User: The target is a winged helix-turn-helix transcriptional regulator from Actinomycetota.

Target sequence: MTSTTSAGMLSDERITAFGRLVEAHRRLNRIFDKSLRAEFGISSVWFEALLRLGRSPDHRMGITELGEQLVLTSGGATRLVDRLVEAGYLERTACPDDRRVQFAQLTEEGLDLIGRAVTHHLVDLEQHFASQISEDELRIMNDVLDRLRSCDSGA

Starting minibinder: MTVNDINDAYLEAKSTNEREDFKKLFDMIDEVEAKAKAEGNKDDLKETADVRRWATALFRLLFLYLLQ

Here is the predicted structure of the unmutated complex.
Amino acid sequence: MTSTTSAGMLSDERITAFGRLVEAHRRLNRIFDKSLRAEFGISSVWFEALLRLGRSPDHRMGITELGEQLVLTSGGATRLVDRLVEAGYLERTACPDDRRVQFAQLTEEGLDLIGRAVTHHLVDLEQHFASQISEDELRIMNDVLDRLRSCDSGA
Amino acid sequence: MTVNDINDAYLEAKSTNEREDFKKLFDMIDEVEAKAKAEGNKDDLKETADVRRWATALFRLLFLYLLQ
């Protein structure tokens, strides 16, 4: 960059790229949320919770940890778990060593649901996301985004 | 209208990313806040403040970046 004016700073590529990241995510999330609701009756936030639990050892996680991973308040995490228990997808268990610690665990019905939802979601990802980019671009994007999401001194 | 209702609305807005859902959420937060103030309900006041803070940050990220 050999020179910059106020107009040039307003059009800075870094500003544009971050804005496009936000806009692309918002557009794609809207599509996936509508699709999950139509096919499974679950929201994208429910899907993400079930997915994270499905990836966890014994398909369970502390409710505080789940809320942190989903970027929810403690009240929001508790409410989300309440709703998923009411739907039959989760159950609560207490930690044997500390009865104040509550775990959320997938039921058999919840595990079946998330498996089917992931299968469907992969089709949505191909149609609306992966079809827009080359295999090389996806590989590069994965590498770049992994750096951005995990960039700290502990990595 | 309860704290459970505003948490449900927050989860909905977070899922949909729709401006209309955030408008509904902020209106509901205002209503629950007014009720909690009238009743002296400190727990509900704290919860409404927490939800408002997180919802506001998310709304600004989704809708106000690069549009101001």

Advisor: Every structure and binding outcome here is a prediction from a modelled interface, not a measurement.

User: What happens on mutating the binder's glutamate 18 to aspartate?

Advisor: Glu18, in a loop, forms a salt bridge with target Arg30. Predicted binding is essentially unchanged, so the starting design remains the parent sequence. Asp18 keeps the bridge, suggesting that a shorter acid reaches well enough.

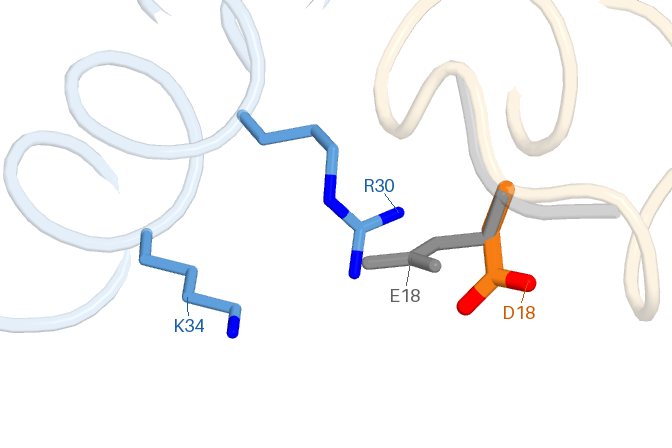
Glutamate 18 to aspartate near target Arg30 and Lys34, with the old side chain gray, the new one orange and target residues blue. These views use one predicted model apiece and draw its polar contacts as dashes; only those that persist from model to model count as bonds in the text.

User: What about threonine 16 to tryptophan?

Advisor: Thr16, in helix 1, only grazes target Asn29, Arg30, Asp33 and Arg37. The mutation is predicted to impair binding severely. No reliable pose emerges, perhaps because the bulky indole cannot fit against this polar surface.

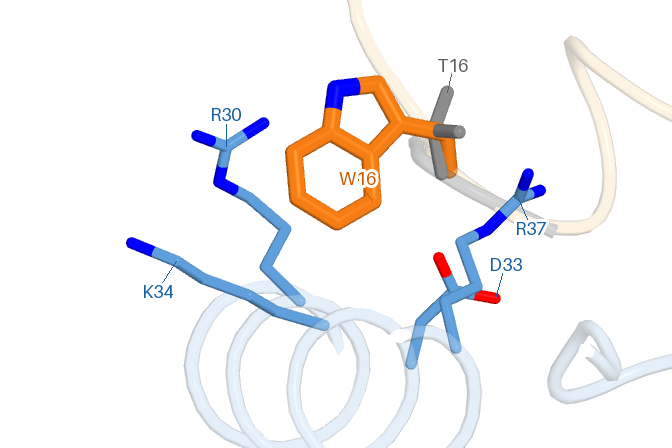
Threonine 16 to tryptophan, with target Arg30, Asp33, Lys34 and Arg37.

User: And leucine 11 to glutamine?

Advisor: Leu11, in helix 1, nestles against target Leu72 and Leu80. The modelled interaction gets much weaker. The binder cannot be placed with confidence, probably because a polar amide suits this hydrophobic patch poorly.

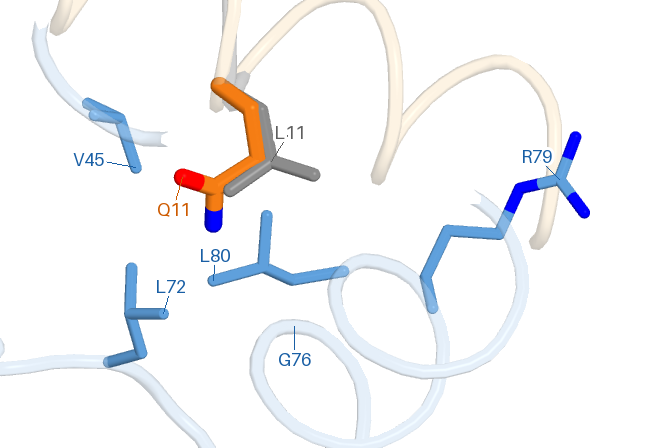
Leucine 11 to glutamine, overlaid on the parent's pose, near target Leu72 and Leu80.

User: How does aspartate 8 to glutamate fare?

Advisor: Asp8, in helix 1, lies against target Arg79 and forms salt bridges with it and Arg83. This is predicted to impair binding. Glu8 keeps both bridges, but it and binder Asn4 stop packing against Arg79, while binder Asn7 gains target Gly75. The extra length may disturb a close fit.

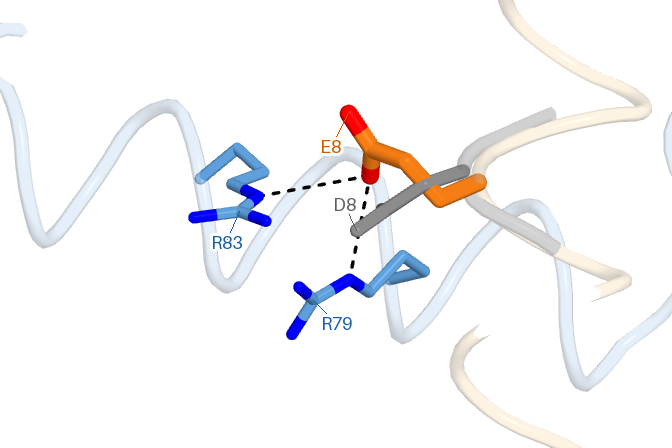
Aspartate 8 to glutamate, with target Arg79 and Arg83.

User: What does glutamate 47 to alanine do?

Advisor: Glu47, in helix 3, just brushes target Thr73, Gly75 and Gly76. The modelled interaction becomes far weaker, with no dependable pose. Such faint contacts do not explain so large a loss.

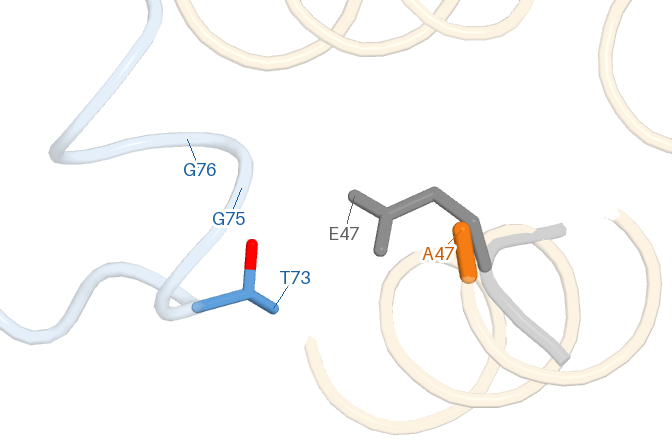
Glutamate 47 to alanine, with target Thr73, Gly75 and Gly76.

User: And leucine 61 to glutamine?

Advisor: Leu61, in helix 3, hardly reaches target Val22. Predicted binding stays about level. Gln61 is equally peripheral, which may explain the tolerance. Elsewhere, binder Asn17 and Glu18 gain packing against target Asn29 and Arg30 respectively, while binder Leu62 loses its packing against target Arg26.

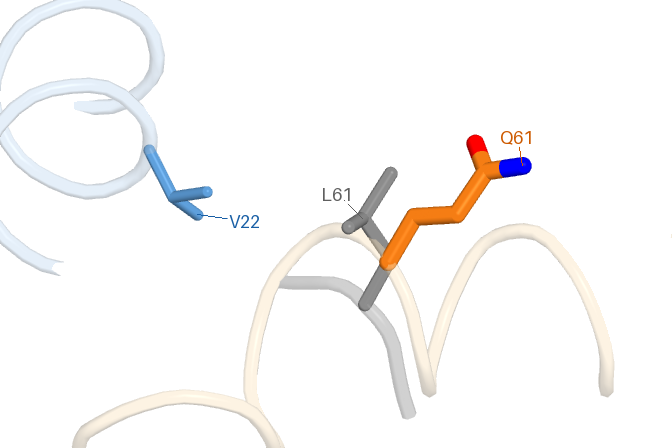
Leucine 61 to glutamine, beside target Val22.

User: What about glutamate 47 to arginine?

Advisor: Glu47 skims target Thr73, Gly75 and Gly76. The mutation is predicted to impair binding greatly, leaving the pose uncertain. A long, positive side chain may be unwelcome near this arginine-rich target, though the contacts do not establish that.

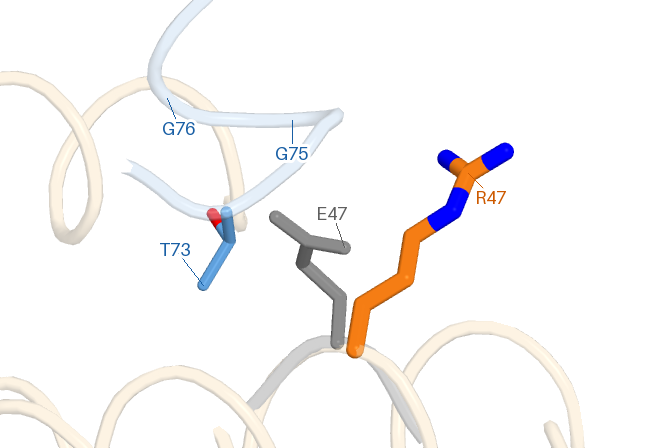
Glutamate 47 to arginine, with target Thr73, Gly75 and Gly76.

User: How about asparagine 17 to glutamine?

Advisor: Asn17, in the loop after helix 1, rests against target Arg26, and its backbone hydrogen-bonds to target Arg30. The modelled interaction gets much stronger, and this design becomes the parent sequence. Gln17 trades those contacts for a hydrogen bond to target His25 and packing against Asn29, while binder Tyr65 gains target Ile15. The extra methylene probably lets the amide reach a better partner.

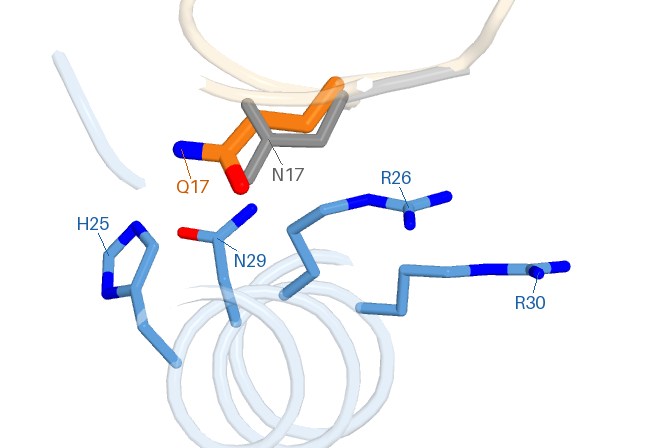
Asparagine 17 to glutamine, with target His25, Arg26, Asn29 and Arg30.

User: What follows from phenylalanine 63 to aspartate?

Advisor: Phe63, in helix 3, leans on target Arg26. The modelled interaction gets weaker. Asp63 finds no lasting contact, and binder Tyr65 loses target Ile15, although binder Leu11 gains target Arg79 and the Gln17 backbone bonds to Arg26. A ring lying against this arginine seems more useful than a short acid nearby.

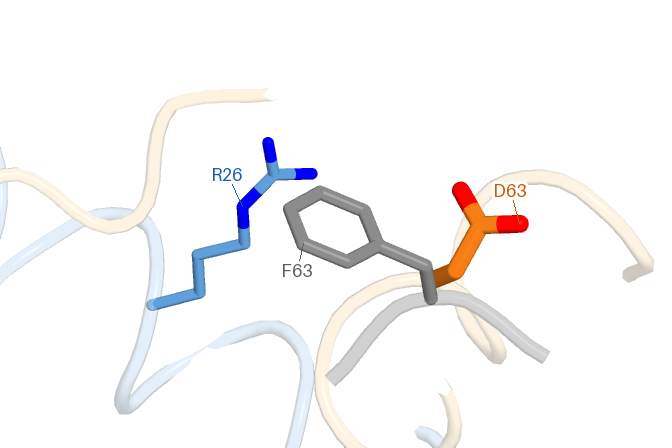
Phenylalanine 63 to aspartate, beside target Arg26.

User: And serine 15 to methionine?

Advisor: Ser15, in helix 1, hydrogen-bonds to target Ser43 and the backbone of Val45, and also packs against that valine. Its own backbone bonds to target Asn29 and Ser44. The mutation is predicted to impair binding sharply. No trustworthy pose remains, likely because methionine removes the hydroxyl and crowds a tight site.

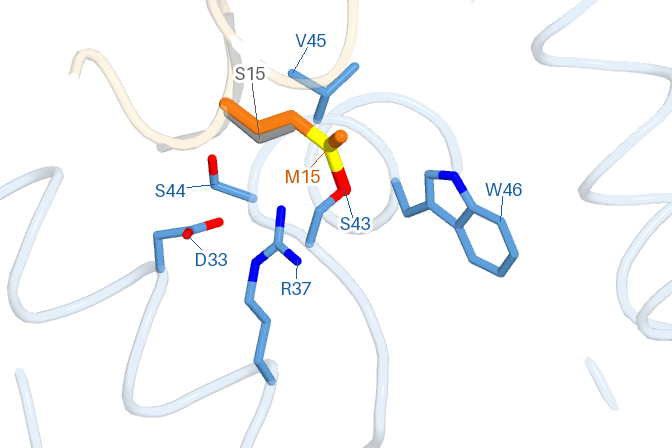
Serine 15 to methionine, with target residues including Ser43, Ser44 and Val45.

User: What does tryptophan 54 to tyrosine do?

Advisor: Trp54, in helix 3, covers the target loop of Val71, Leu72 and Thr73. The mutation is predicted to improve binding, and it joins Gln17 in the parent sequence. Tyr54 keeps all three contacts, and binder Asp50 now meets Thr73. The smaller ring may let the helix settle more snugly.

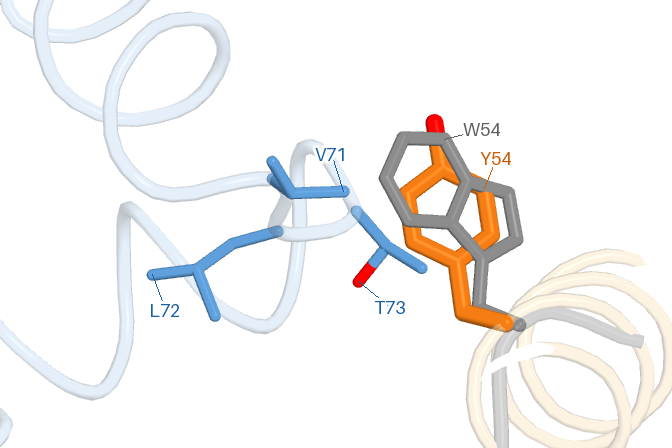
Tryptophan 54 to tyrosine, with target Val71, Leu72 and Thr73.

User: What about tyrosine 10 to histidine?

Advisor: Tyr10, in helix 1, touches target Leu72 and hydrogen-bonds to the backbone of Val71. The modelled interaction is about as strong, and the parent sequence stands. His10 has no persistent contact, so the tyrosine's contacts appear dispensable.

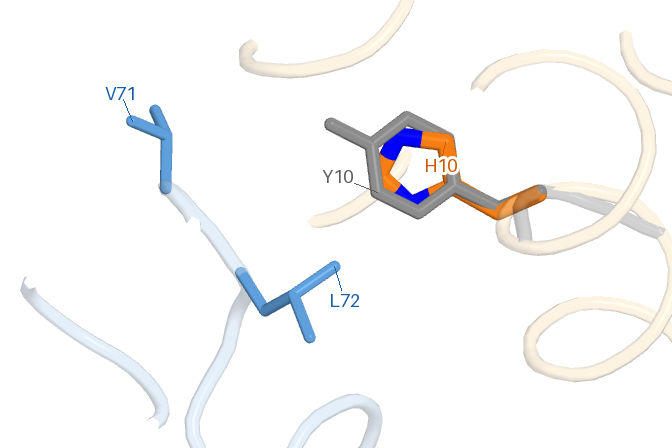
Tyrosine 10 to histidine, with target Val71 and Leu72.

User: And glutamate 47 to methionine?

Advisor: In the current parent sequence, Glu47 hydrogen-bonds to target Thr73. Predicted binding hardly changes. Met47 makes no stable contact, binder Asn7 and Asp50 lose packing against target Gly76 and Thr73 respectively, and binder Leu11 gains target Arg79. Methionine resembles glutamate in size, which may matter more than negative charge, although the alanine and arginine designs have a different parent.

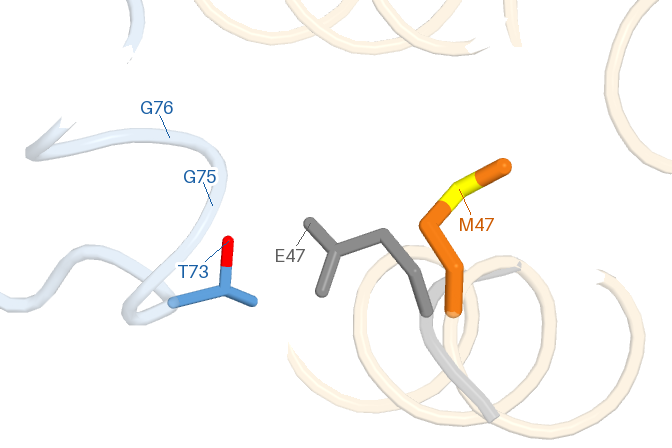
Glutamate 47 to methionine, with target Thr73, Gly75 and Gly76.

User: How does leucine 67 to alanine fare?

Advisor: Leu67, in the binder's tail, only grazes target Gly19. The modelled interaction holds steady. Ala67 has no regular partner, suggesting that this side chain contributes little.

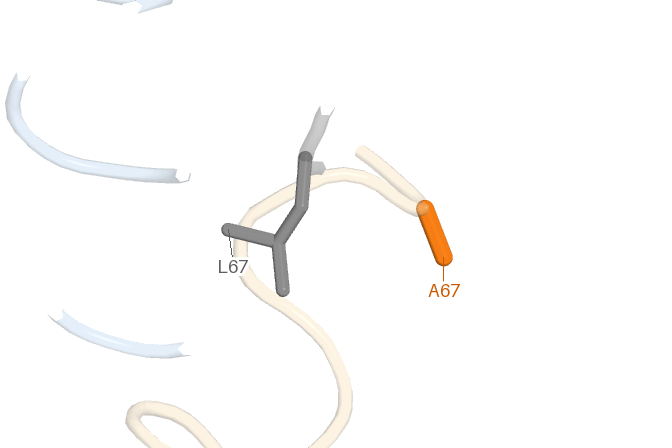
Leucine 67 to alanine, with the parent binder overlaid on the new pose.

User: And valine 51 to threonine?

Advisor: Val51, in helix 3, lightly touches target Thr73. Predicted binding is much the same. Thr51 keeps that marginal contact, and binder Asn7 gains a hydrogen bond to the backbone of target Gly75. The similar branched shape probably makes the exchange easy.

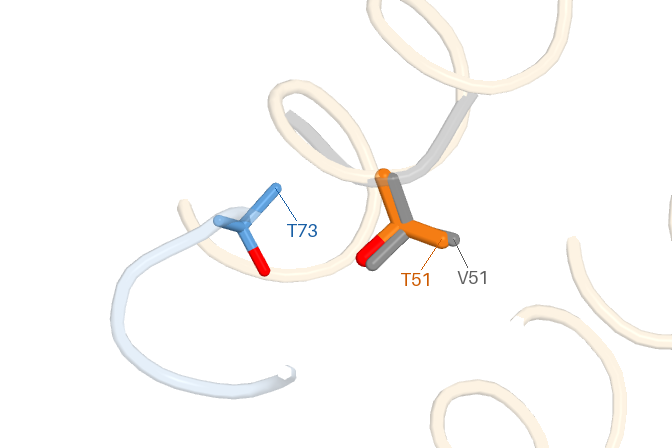
Valine 51 to threonine, beside target Thr73.

User: What happens with glutamate 18 to arginine?

Advisor: Glu18 still pairs with target Arg30. The mutation is predicted to impair binding. Arg18 loses the salt bridge and scarcely meets Arg30, plausibly because the two positive charges repel.

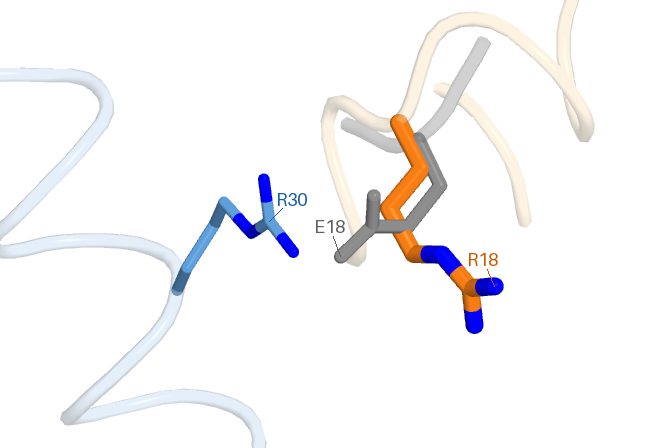
Glutamate 18 to arginine, beside target Arg30.

User: What about leucine 66 to methionine?

Advisor: Leu66, in the tail, now makes only glancing contact with target Gly19. The modelled interaction is largely unaffected. Met66 holds no steady contact, so this position seems peripheral.

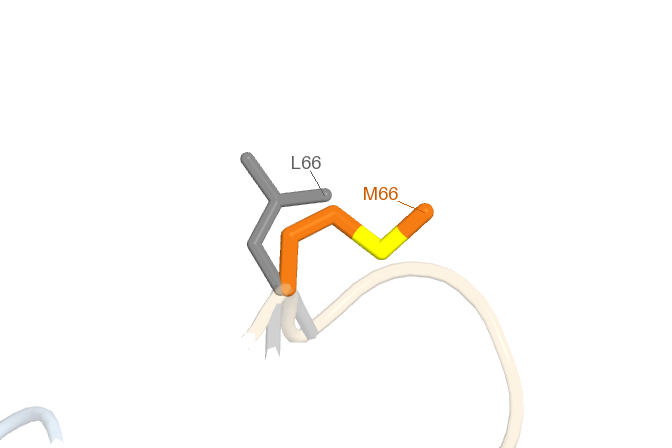
Leucine 66 to methionine, with no target residue close enough to show.

User: And phenylalanine 63 to tyrosine?

Advisor: Phe63 rests against target Arg26. Predicted binding remains comparable. Tyr63 preserves that packing and adds a hydrogen bond to target Arg30. The ring seems to be what counts, and the new bond may merely replace one to water.

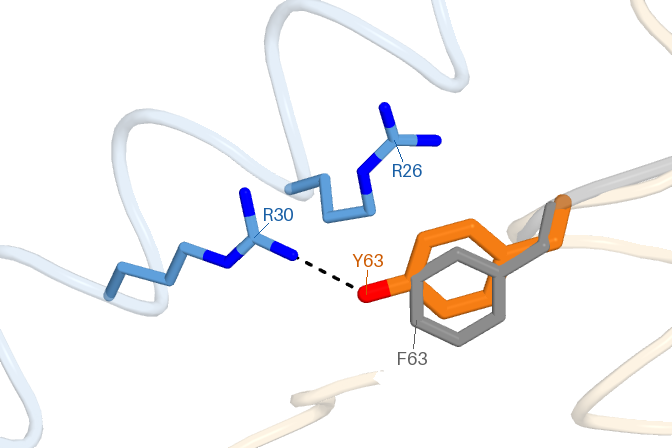
Phenylalanine 63 to tyrosine, with target Arg26 and Arg30.

User: How about leucine 11 to tyrosine?

Advisor: Leu11 sits against target Leu72 and Leu80. The modelled interaction shows no clear change. Tyr11 keeps both, adds target Val45, Gly76 and Arg79, and hydrogen-bonds to the backbones of Gly76 and Leu80. Binder Glu47 also bonds to the Gly76 backbone. However, binder Asp8 and Lys14 lose packing against Arg79 and Leu72 respectively, and binder Ser15 loses its bond to target Ser44. The patch apparently accepts a large ring, with gains and losses cancelling.

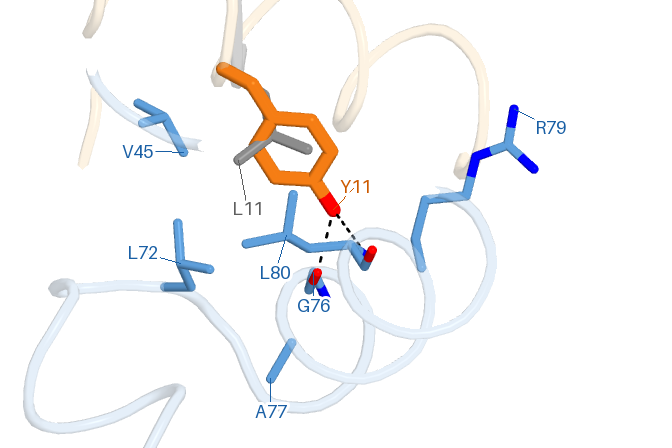
Leucine 11 to tyrosine, with target Val45, Leu72, Gly76, Arg79 and Leu80.

User: Which design is best overall, and what does this target want from a binder?

Advisor: The best carries asparagine 17 to glutamine and tryptophan 54 to tyrosine. Its modelled interface is confident, and it is predicted to bind far better than the start.

Final sequence: MTVNDINDAYLEAKSTQEREDFKKLFDMIDEVEAKAKAEGNKDDLKETADVRRYATALFRLLFLYLLQ

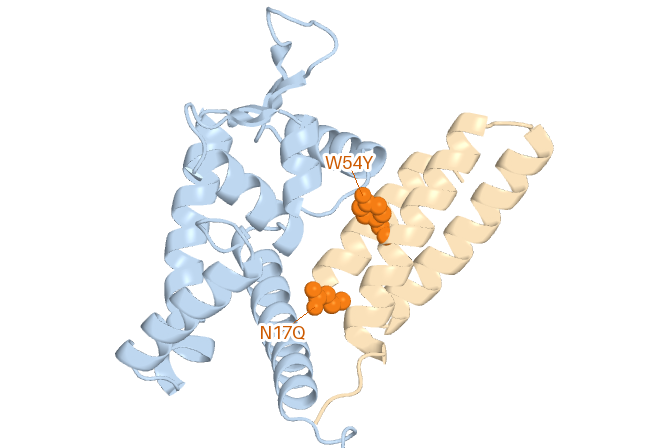
The final complex, with the target pale blue, the binder pale orange and the mutated side chains as orange spheres.

Along the binder's helix 1, the predictions favor aspartate at 8 for target Arg79 and Arg83, leucine or tyrosine at 11 for target Leu72 and Leu80, and a small, hydrogen-bonding serine at 15 for target Ser43 through Val45. In the following loop, they favor glutamine at 17, reaching target His25 and Asn29, and an acid at 18 for target Arg30. On helix 3, they prefer tyrosine to tryptophan at 54, against target Val71 through Thr73, and an aromatic ring at 63 against target Arg26.

They disfavor a longer acid at 8, a polar amide at 11, bulk at 15 or 16, positive charge at 18, alanine or arginine at 47, and aspartate at 63. Binder positions 10, 51, 61, 66 and 67 tolerate the mutations tried, and extra contacts alone do not ensure stronger predicted binding.